# Mutations in an antibody Fv against a Mammaliicoccus sciuri DUF771 protein

The target was the DUF771 domain-containing protein from Mammaliicoccus sciuri: MSQTIQATINIPPDYVLIKKVEHKQLVERQAIAMTMKEVCEEFQRDRTWVKKNVMDKPYFRRKIEKFSQFPEGKNGQYRFHRRKMLKFMDEYYEEIIERSEEN

The starting Fv, with each chain numbered sequentially: VH: EVQLVQSGAEVKKPGASVKVSCKASGYNTIFGYLHWVRQAPGQGLEWIGYINPSNGETTYRRKFQGRVTMTADTSTSTVYMELSSLRSEDTAVYYCARAFRRSAPLEYWGQGTLVTVSS VL: DVQVTQSPSSLSASVGDRVTITCRSSQSVISEIRVNNLSWYLHKPGKAPQLLIYEGAYRASGVPDRFSGSGSGTDFTLTISSLQPEDFATYYCQQSLYLPQTFGQGTKVEIK

A model of the two together, with the target as the first chain:
């Protein structure tokens, strides 16, 4: 015959309960490659804006292309190294905005 | 266009302090880092440190730590550098210069402020 | 601290000469995103320094084509292809990746 005890466990306001499977999914690594769609989501801007103000500006392009593949031909896609692209965006965000408004 | 205009020349005695101002125009210059660089007579350029005016973050070269204070007044777009306990070897032209990022080139320079320390 | 060493410390040249100045950093100045954080400045007495070359290789706005930069990592070169009268000045390289940021000792280019 098994024994059961009752206990009250308070969850501090800063914490949530989640399943072990959900916790594992939260700590899983993201893909090493980052897409143009993901870059647009990070800027909260459409593809046209990001292409005009970031990818097609020589000043920014020559930096990004050192860790990224730009499209070639009709079916090419952008592929960015995720960690380096996020670092680039963190470092250059204000400059990108300022230069986009100079136009 | 970005312009940096510095305060005028100063003559000080050893042990005094000097406060040099650098006023920025062209409002987009509030982003980035304002650096201070000096050149003593017959010497090269020497980096002193920087301030980020948006949050007050400062970094000073170790030899100036404890003697230099950089502050910003965002309402007047002016940065100040105060150097205390002046010595004769602090005689130099002091420049402010702006970089868009901490590691960026110093693209815009003030006209320089001559500080002379003599007994 | 990262040491930045220029060579030569001074040189004499004539108008029209090709001038080469080297800059060596004690540590690589390539950032995590593969940018060379090395700049070149021109400085004349009584004037503010002027940015000539950034990221080791790119001319700043308004800088004449006779100025060029090359190199990567630790070794960089500034070249003036045909020296003009206004180019007699002191030239500095600067690394900006590491704190404290450091300038080379300068190269004074004098008229022969």
């Amino acid at each position: 015959m098994s024994q059961t005890i009752q206990a009250t466990i308070n969850i501090p306001p800063d914490y949530v309960l989640i399943k072990k499977v959900e916790h594992k999914q939260l700590v899983e690594r993201q893909a090493i490659a980052m897409t143009m769609k993901e870059v647009c989501e990070e800027f909260q801007r459409d593809r046209t804006w990001v292409k005009k103000n970031v990818m097609d500006k020589p000043y920014f392009r020559r930096k990004i292309e050192k860790f990224s593949q730009f499209p070639e031909g009709k079916n090419g896609q952008y592929r960015f190294h995720r960690r380096k692209m996020l670092k680039f965006m963190d470092e250059y965000y204000e400059e990108i905005i300022e230069r986009s408004e100079e136009n | 266009e970005v312009q940096l205009v510095q305060s005028g020349a100063e003559v000080k005695k050893p042990g005094a302090s000097v406060k040099v101002s650098c006023k920025a125009s062209g409002y987009n210059t509030i982003f980035g880092y304002l650096h201070w660089v000096r050149q003593a007579p017959g010497q090269g350029l020497e980096w002193i440190g920087y301030i980020n005016p948006s949050n007050g973050e400062t970094t000073y070269r170790r030899k100036f730590q404890g003697r230099v204070t950089m502050t910003a007044d965002t309402s007047t777009s002016t940065v100040y550098m105060e150097l205390s306990s002046l010595r004769s070897e602090d005689t130099a032209v002091y420049y402010c210069a702006r970089a868009f990022r901490r590691s960026a080139p110093l693209e815009y320079w003030g006209q320089g402020t001559l500080v002379t320390v003599s007994s | 601290d990262v040491q930045v060493t220029q060579s030569p410390s001074s040189l004499s040249a004539s108008v029209g000469d090709r001038v080469t100045i080297t800059c060596r950093s004690s540590q690589s100045v390539i950032s995590e995103i593969r940018v060379n954080n090395l700049s070149w400045y021109l400085h004349k007495p009584g004037k503010a320094p002027q940015l000539l070359i950034y990221e080791g290789a790119y001319r700043a706005s308004g800088v004449p084509d006779r100025f060029s930069g090359s190199g990567s990592g630790t070794d960089f070169t500034l070249t003036i292809s045909s020296l003009q009268p206004e180019d007699f000045a002191t030239y500095y390289c600067q690394q900006s990746l590491y704190l404290p940021q450091t300038f080379g000792q300068g190269t004074k280019v004098e008229i022969k």

All structures and binding effects described here, however plausible, were predicted by computation rather than measured.

## Heavy Phe100Leu + light Tyr58Arg

In the starting design, the first reference, heavy Phe100 in CDR-H3 rested against target Glu95 and Glu98, and light Tyr58 in CDR-L2 against target Arg62. Judged against that reference, Phe100Leu + Tyr58Arg greatly diminished predicted binding. The candidate could not be placed reliably on the target. Lost aromatic surface or repulsion from Arg62 may have contributed, but the effects could not be separated.

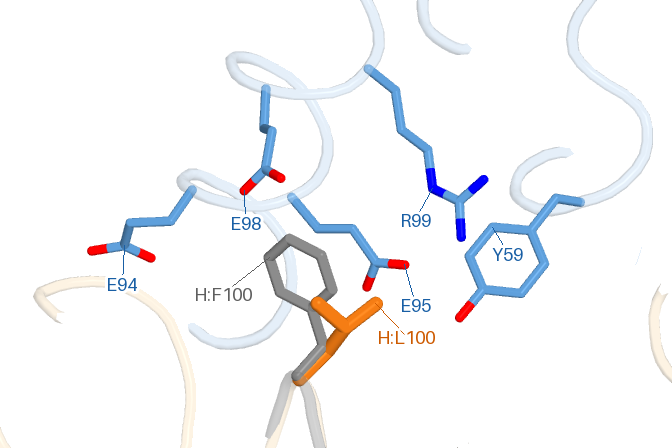
Heavy Phe100Leu overlaid on the reference pose, with the old side chain gray, the new one orange, and target Tyr59, Glu94, Glu95, Glu98 and Arg99 blue. Dashes in these pictures mark polar contacts in a single prediction; the text follows the consensus of the predictions, so the two can differ.

## Heavy Arg101Leu

Heavy Arg101 in CDR-H3 lay against target Glu91 and Tyr92, hydrogen-bonded to Tyr92 and formed a salt bridge with Glu95. In this binder, Arg101Leu reduced predicted binding. No dependable pose emerged. Leucine offered neither a charge nor a side-chain hydrogen bond, which probably suited this acidic patch poorly.

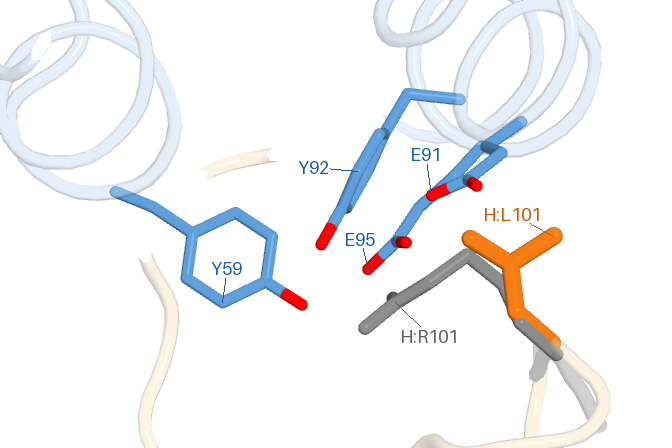
Heavy Arg101Leu overlaid on the reference pose, with target Glu91, Tyr92 and Glu95.

## Heavy Phe100Arg

Heavy Phe100, whose ring touched target Glu95 and Glu98, was replaced by arginine. When this mutation was modeled, the complex was strongly destabilized. The binding geometry became uncertain, so contacts could not explain why a positive charge fared badly beside these glutamates. The starting design remained the reference.

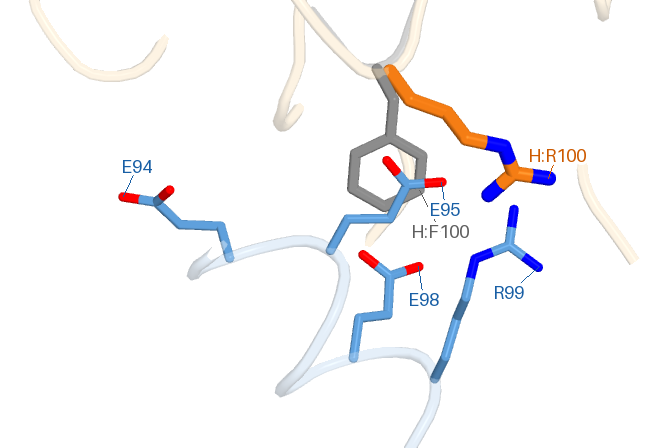
Heavy Phe100Arg overlaid on the reference pose, with target Glu94, Glu95, Glu98 and Arg99.

## Light Tyr54Asp

Light Tyr54, a framework residue, leaned on target Tyr59 and hydrogen-bonded to Arg62. Once the binder took on Tyr54Asp, its predicted engagement with the target was enhanced, and this candidate became the reference.

Asp54 gave up the Tyr59 contact but formed a salt bridge with Arg62, suggesting that charge pairing was worth more here than aromatic packing. Elsewhere, heavy Phe100 gained contact with target Arg99, heavy Arg101 lost its packing against target Glu91, and light Arg34 came near the similarly charged target Lys84.

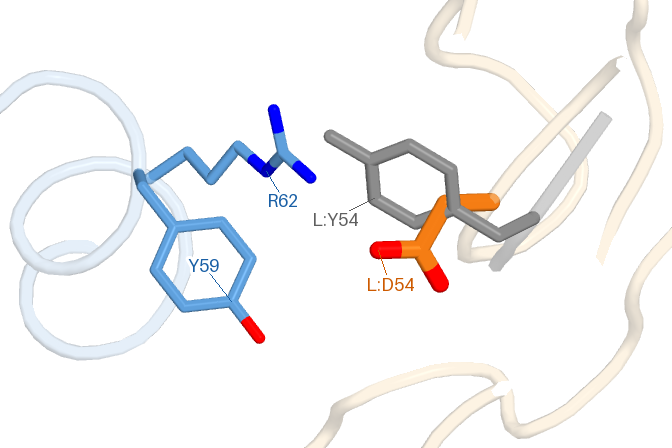
Light Tyr54Asp with target Tyr59 and Arg62.

## Light Ile33Met + light Glu55Gln

Light Ile33 in CDR-L1 nestled among target Phe67, Lys84, Lys87 and Phe88, while light Glu55 in CDR-L2 formed salt bridges with target Arg62 and Lys63. Compared with the reference, Ile33Met + Glu55Gln conferred much weaker predicted binding, with no trustworthy pose. Glutamine removed a charge and methionine replaced a branched side chain with a flexible one; either could have been responsible.

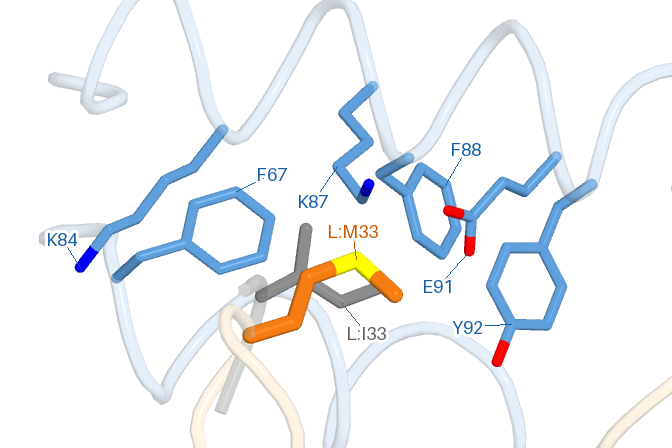
Light Ile33Met with target Phe67, Lys84, Lys87 and Phe88.

## Light Glu55Val

Light Glu55, the partner of target Arg62 and Lys63, was next changed alone. In this binder, Glu55Val sharply reduced predicted binding. Although no reliable arrangement was obtained, valine could not have kept the salt bridges, which suggested that this basic patch needed the negative charge.

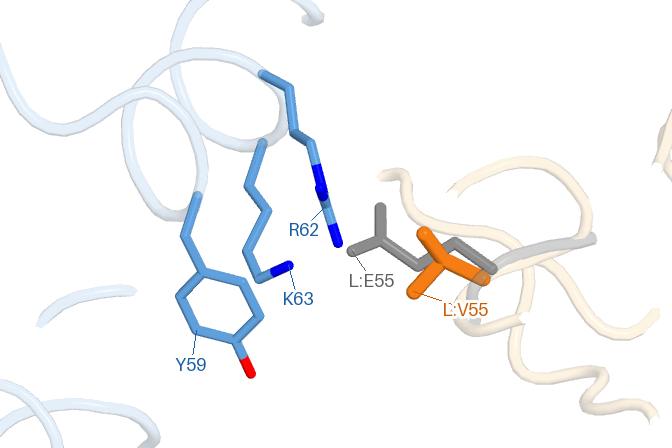
Light Glu55Val overlaid on the reference pose, with target Tyr59, Arg62 and Lys63.

## Light Glu55Tyr + light Tyr58Gly

Light Glu55 paired with target Arg62 and Lys63, and nearby light Tyr58 lay against Arg62. When Glu55Tyr + Tyr58Gly was modeled, the complex was severely destabilized and its geometry left unresolved. This again fitted a need for an acid at light 55, though glycine also removed a ring and may have loosened the loop.

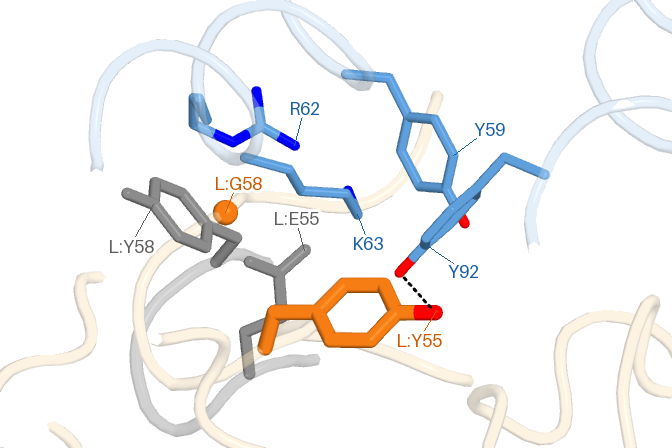
Light Glu55Tyr + light Tyr58Gly with target Tyr59, Arg62, Lys63 and Tyr92.

## Light Val35Ala

Light Val35 in CDR-L1 sat against target Lys63. With Val35Ala, the binder's expected engagement was greatly impaired, and it found no well-defined position on the target. Valine's extra methyl groups may have supported the lysine's hydrocarbon stem or helped shape the loop.

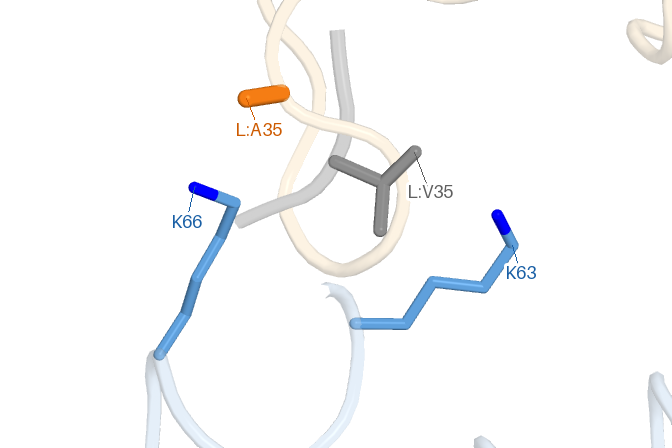
Light Val35Ala with target Lys63 and Lys66.

## Heavy Arg98Tyr + light Ile33Met

Heavy Arg98 in CDR-H3 formed a salt bridge with target Glu98, and light Ile33 contacted target Phe67, Lys84, Lys87 and Phe88. Judged against the reference, Arg98Tyr + Ile33Met greatly diminished predicted binding.

Tyr98 made only a hydrogen bond to the glutamate, and Met33 no longer reached Lys84. Either loss might have mattered. Gains elsewhere, including a salt bridge from heavy Arg101 to target Glu91, apparently did not compensate.

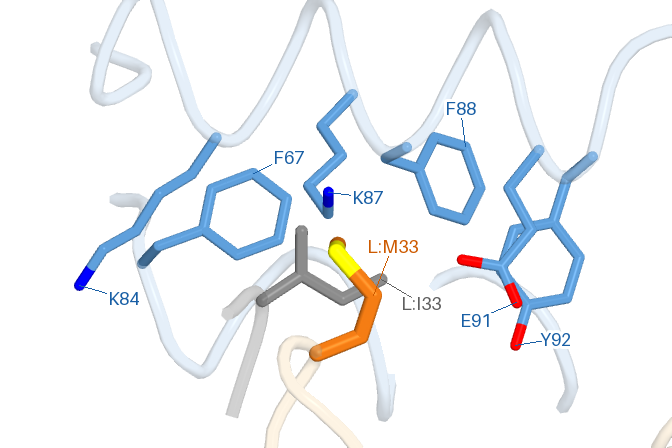
Light Ile33Met with target Phe67, Lys84, Lys87, Phe88, Glu91 and Tyr92.

## Heavy Phe100Arg

In the reference carrying light Asp54, heavy Phe100 touched target Glu95, Glu98 and Arg99. In this binder, Phe100Arg boosted predicted binding and was carried forward.

Arg100 still lay along Glu95 and Arg99 and added salt bridges to target Glu98 and Glu102, which probably outweighed repulsion from Arg99. The same mutation had fared very badly in the starting design, which differed only at light 54. Perhaps Asp54 settled the Fv enough for these charges to pair.

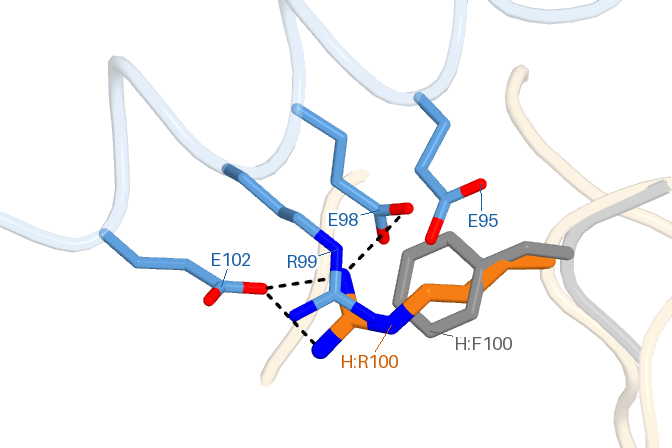
Heavy Phe100Arg with target Glu95, Glu98, Arg99 and Glu102.

## Heavy Glu107Lys

Heavy Glu107 in CDR-H3 only grazed target Arg99. When Glu107Lys was modeled, the complex was strongly destabilized and lacked a dependable pose. So slight a contact did not explain the loss, although reversing the charge may have repelled Arg99 or disturbed the binder's own arginine-rich loop.

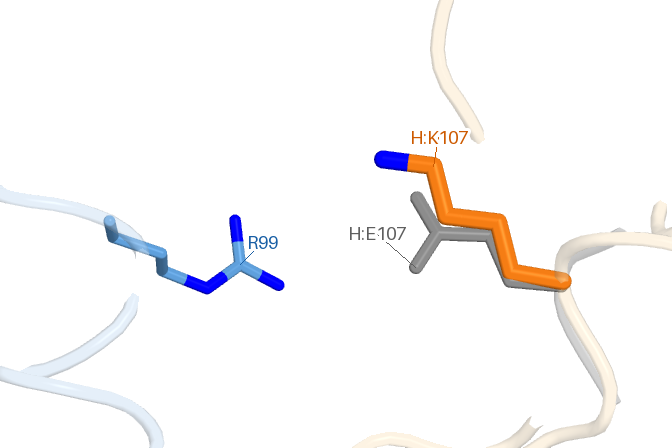
Heavy Glu107Lys overlaid on the reference pose, with target Arg99.

## Heavy Phe31Tyr + heavy Asn52Lys

Heavy Phe31 in CDR-H1 covered target Glu94, Ile97 and Glu98, whereas heavy Asn52 in CDR-H2 had no persistent target contact. On taking on Phe31Tyr + Asn52Lys, the binder showed enhanced predicted engagement and became the reference.

Tyr31 kept the ring's contacts and also reached target Glu101, to which it hydrogen-bonded. Lys52 formed a salt bridge with Glu94, which also gained a hydrogen bond from the backbone of heavy Gly32. Both mutations plausibly suited this acidic helix, but neither was tested alone.

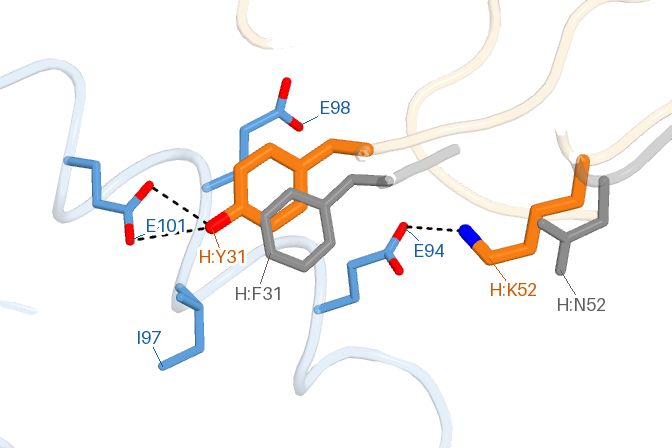
Heavy Phe31Tyr + heavy Asn52Lys with target Glu94, Ile97, Glu98 and Glu101.

## Heavy Lys52Arg

Heavy Lys52 was paired with target Glu94. Relative to the reference, Lys52Arg conferred essentially no change in predicted binding, and lysine stayed. Arginine kept the salt bridge, though heavy Tyr31 lost its packing against target Glu101. Either positive side chain seemed adequate.

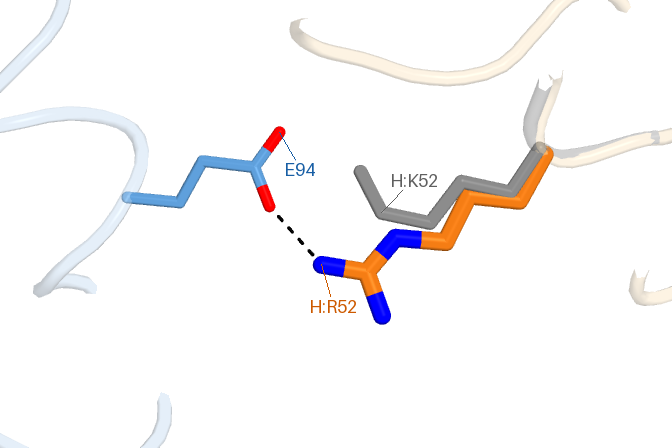
Heavy Lys52Arg with target Glu94.

## Heavy Gly32Leu

Heavy Gly32 in CDR-H1 hydrogen-bonded through its backbone to target Glu94. In this binder, Gly32Leu reduced predicted binding. Leucine lost that bond and merely brushed target Glu98, while heavy Tyr31 lost its hold on target Glu101. The added bulk probably shifted the loop.

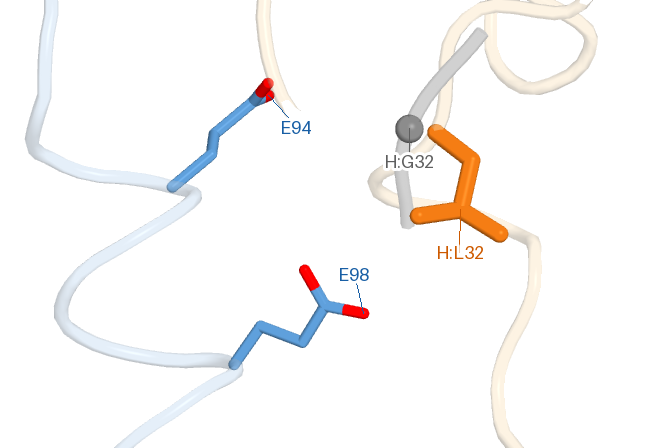
Heavy Gly32Leu with target Glu94 and Glu98.

## Heavy Ile30Thr

Heavy Ile30 in CDR-H1 made only glancing contact with target Glu94. When Ile30Thr was modeled, the complex was essentially unaffected, and the reference stood. Threonine's contact was just as marginal, suggesting that this side chain contributed little.

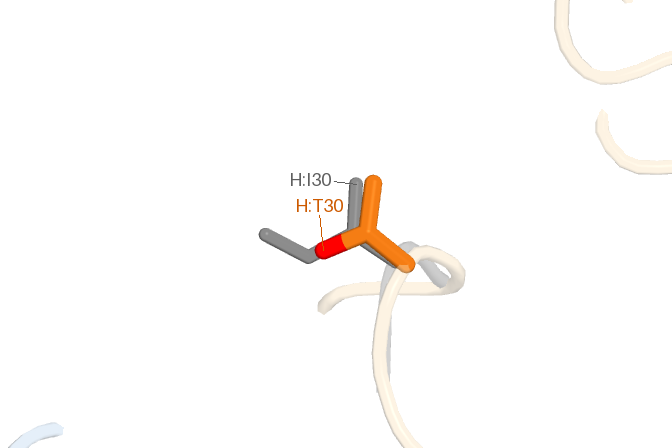
Heavy Ile30Thr, with no target residue near enough to be drawn.

## Light Asn37Leu

Light Asn37 in CDR-L1 had no lasting contact with the target. With Asn37Leu, predicted engagement was roughly preserved, and the mutation was not kept. Leucine found no steady partner either. Heavy Arg101 lost its salt bridge to target Glu91 and heavy Ser103 its hydrogen bond to that residue, hinting that these links were dispensable.

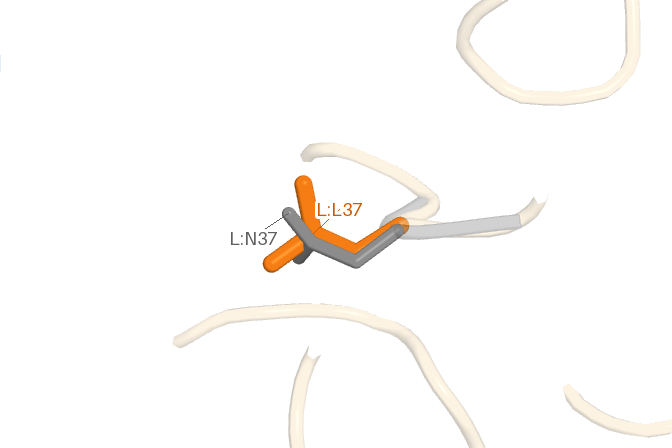
Light Asn37Leu, with no target residue near enough to be drawn.

## Light Arg34Asp

Light Arg34 in CDR-L1 lay against target Lys66 and hydrogen-bonded to its backbone, close to the positive charge of target Lys84. Judged against the reference, Arg34Asp left predicted binding about the same, so arginine was retained. Asp34 still touched Lys66 and formed a salt bridge with Lys84. That gain may have been offset by losing the hydrogen bond to Lys66 and the backbone hydrogen bond from light Glu32 to Lys84.

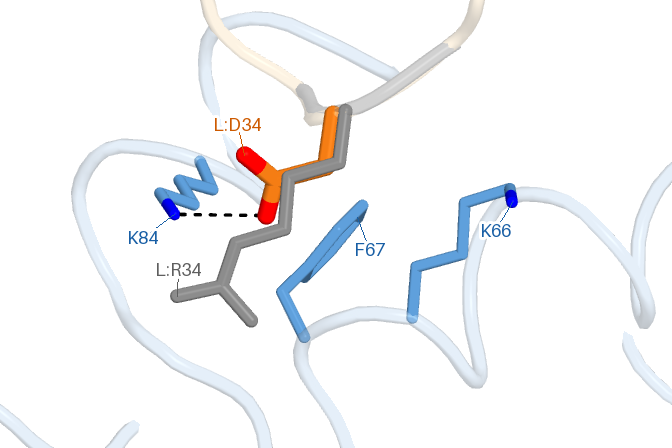
Light Arg34Asp with target Lys66, Phe67 and Lys84.

## Heavy Arg100Lys + light Ile33Asp

Heavy Arg100 formed salt bridges with target Glu98 and Glu102, and light Ile33 sat among target Phe67, Lys84, Lys87, Phe88 and Tyr92. In this binder, Arg100Lys + Ile33Asp sharply reduced predicted binding.

Lys100 kept the bridge to Glu102 but lost that to Glu98. Asp33 hydrogen-bonded to Tyr92, but gave up the hydrophobic packing and sat near the negative target Glu91. Heavy Tyr31 also lost contact with target Glu101. A charge among aromatic residues was a likely cost, though the mutations' shares could not be separated.

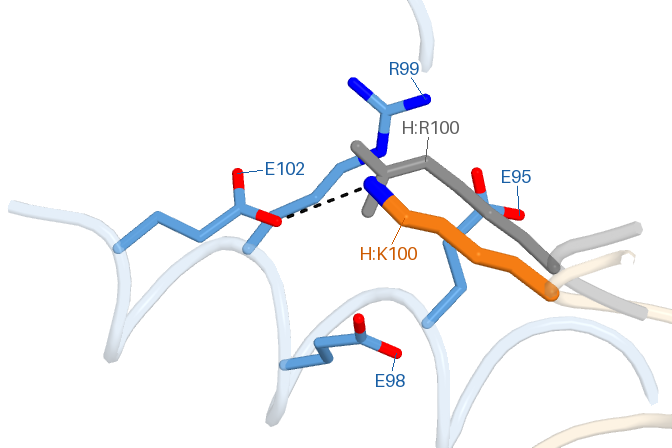
Heavy Arg100Lys with target Glu95, Glu98, Arg99 and Glu102.

## The final design

The best candidate carried heavy Phe31Tyr + heavy Asn52Lys + heavy Phe100Arg + light Tyr54Asp and was predicted to bind far better than the starting design.

Its sequence: VH: EVQLVQSGAEVKKPGASVKVSCKASGYNTIYGYLHWVRQAPGQGLEWIGYIKPSNGETTYRRKFQGRVTMTADTSTSTVYMELSSLRSEDTAVYYCARARRRSAPLEYWGQGTLVTVSS VL: DVQVTQSPSSLSASVGDRVTITCRSSQSVISEIRVNNLSWYLHKPGKAPQLLIDEGAYRASGVPDRFSGSGSGTDFTLTISSLQPEDFATYYCQQSLYLPQTFGQGTKVEIK

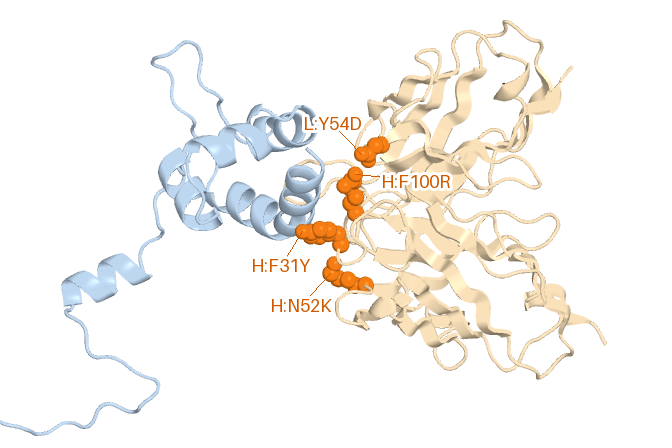
The whole final complex, with the target pale blue, the binder pale orange and the side chains that differ from the start as orange spheres.

## What the predictions favored

On the heavy chain, the predictions favored positive charges facing the target's acidic helical surface from Glu91 to Glu102: arginines at 98, 100 and 101, and lysine or arginine at 52. Arg100 helped only with light Asp54 present, and Arg98 was never changed alone. Tyrosine at heavy 31 combined packing with a hydrogen bond, while glycine at heavy 32 let the backbone reach target Glu94.

On the light chain, they favored acids at 54 and 55, opposite target Arg62 and Lys63. Branched hydrophobic residues completed the interface: Val35 against target Lys63, and Ile33 against target Phe67 and Phe88, although Ile33 was only varied alongside other mutations. Heavy 30, light 34 and light 37 tolerated the substitutions tried.

The predictions argued against removing the charge at light 55 or heavy 101, reversing it at heavy 107, shrinking light 35, adding bulk at heavy 32 and, less certainly, replacing the isoleucine at light 33.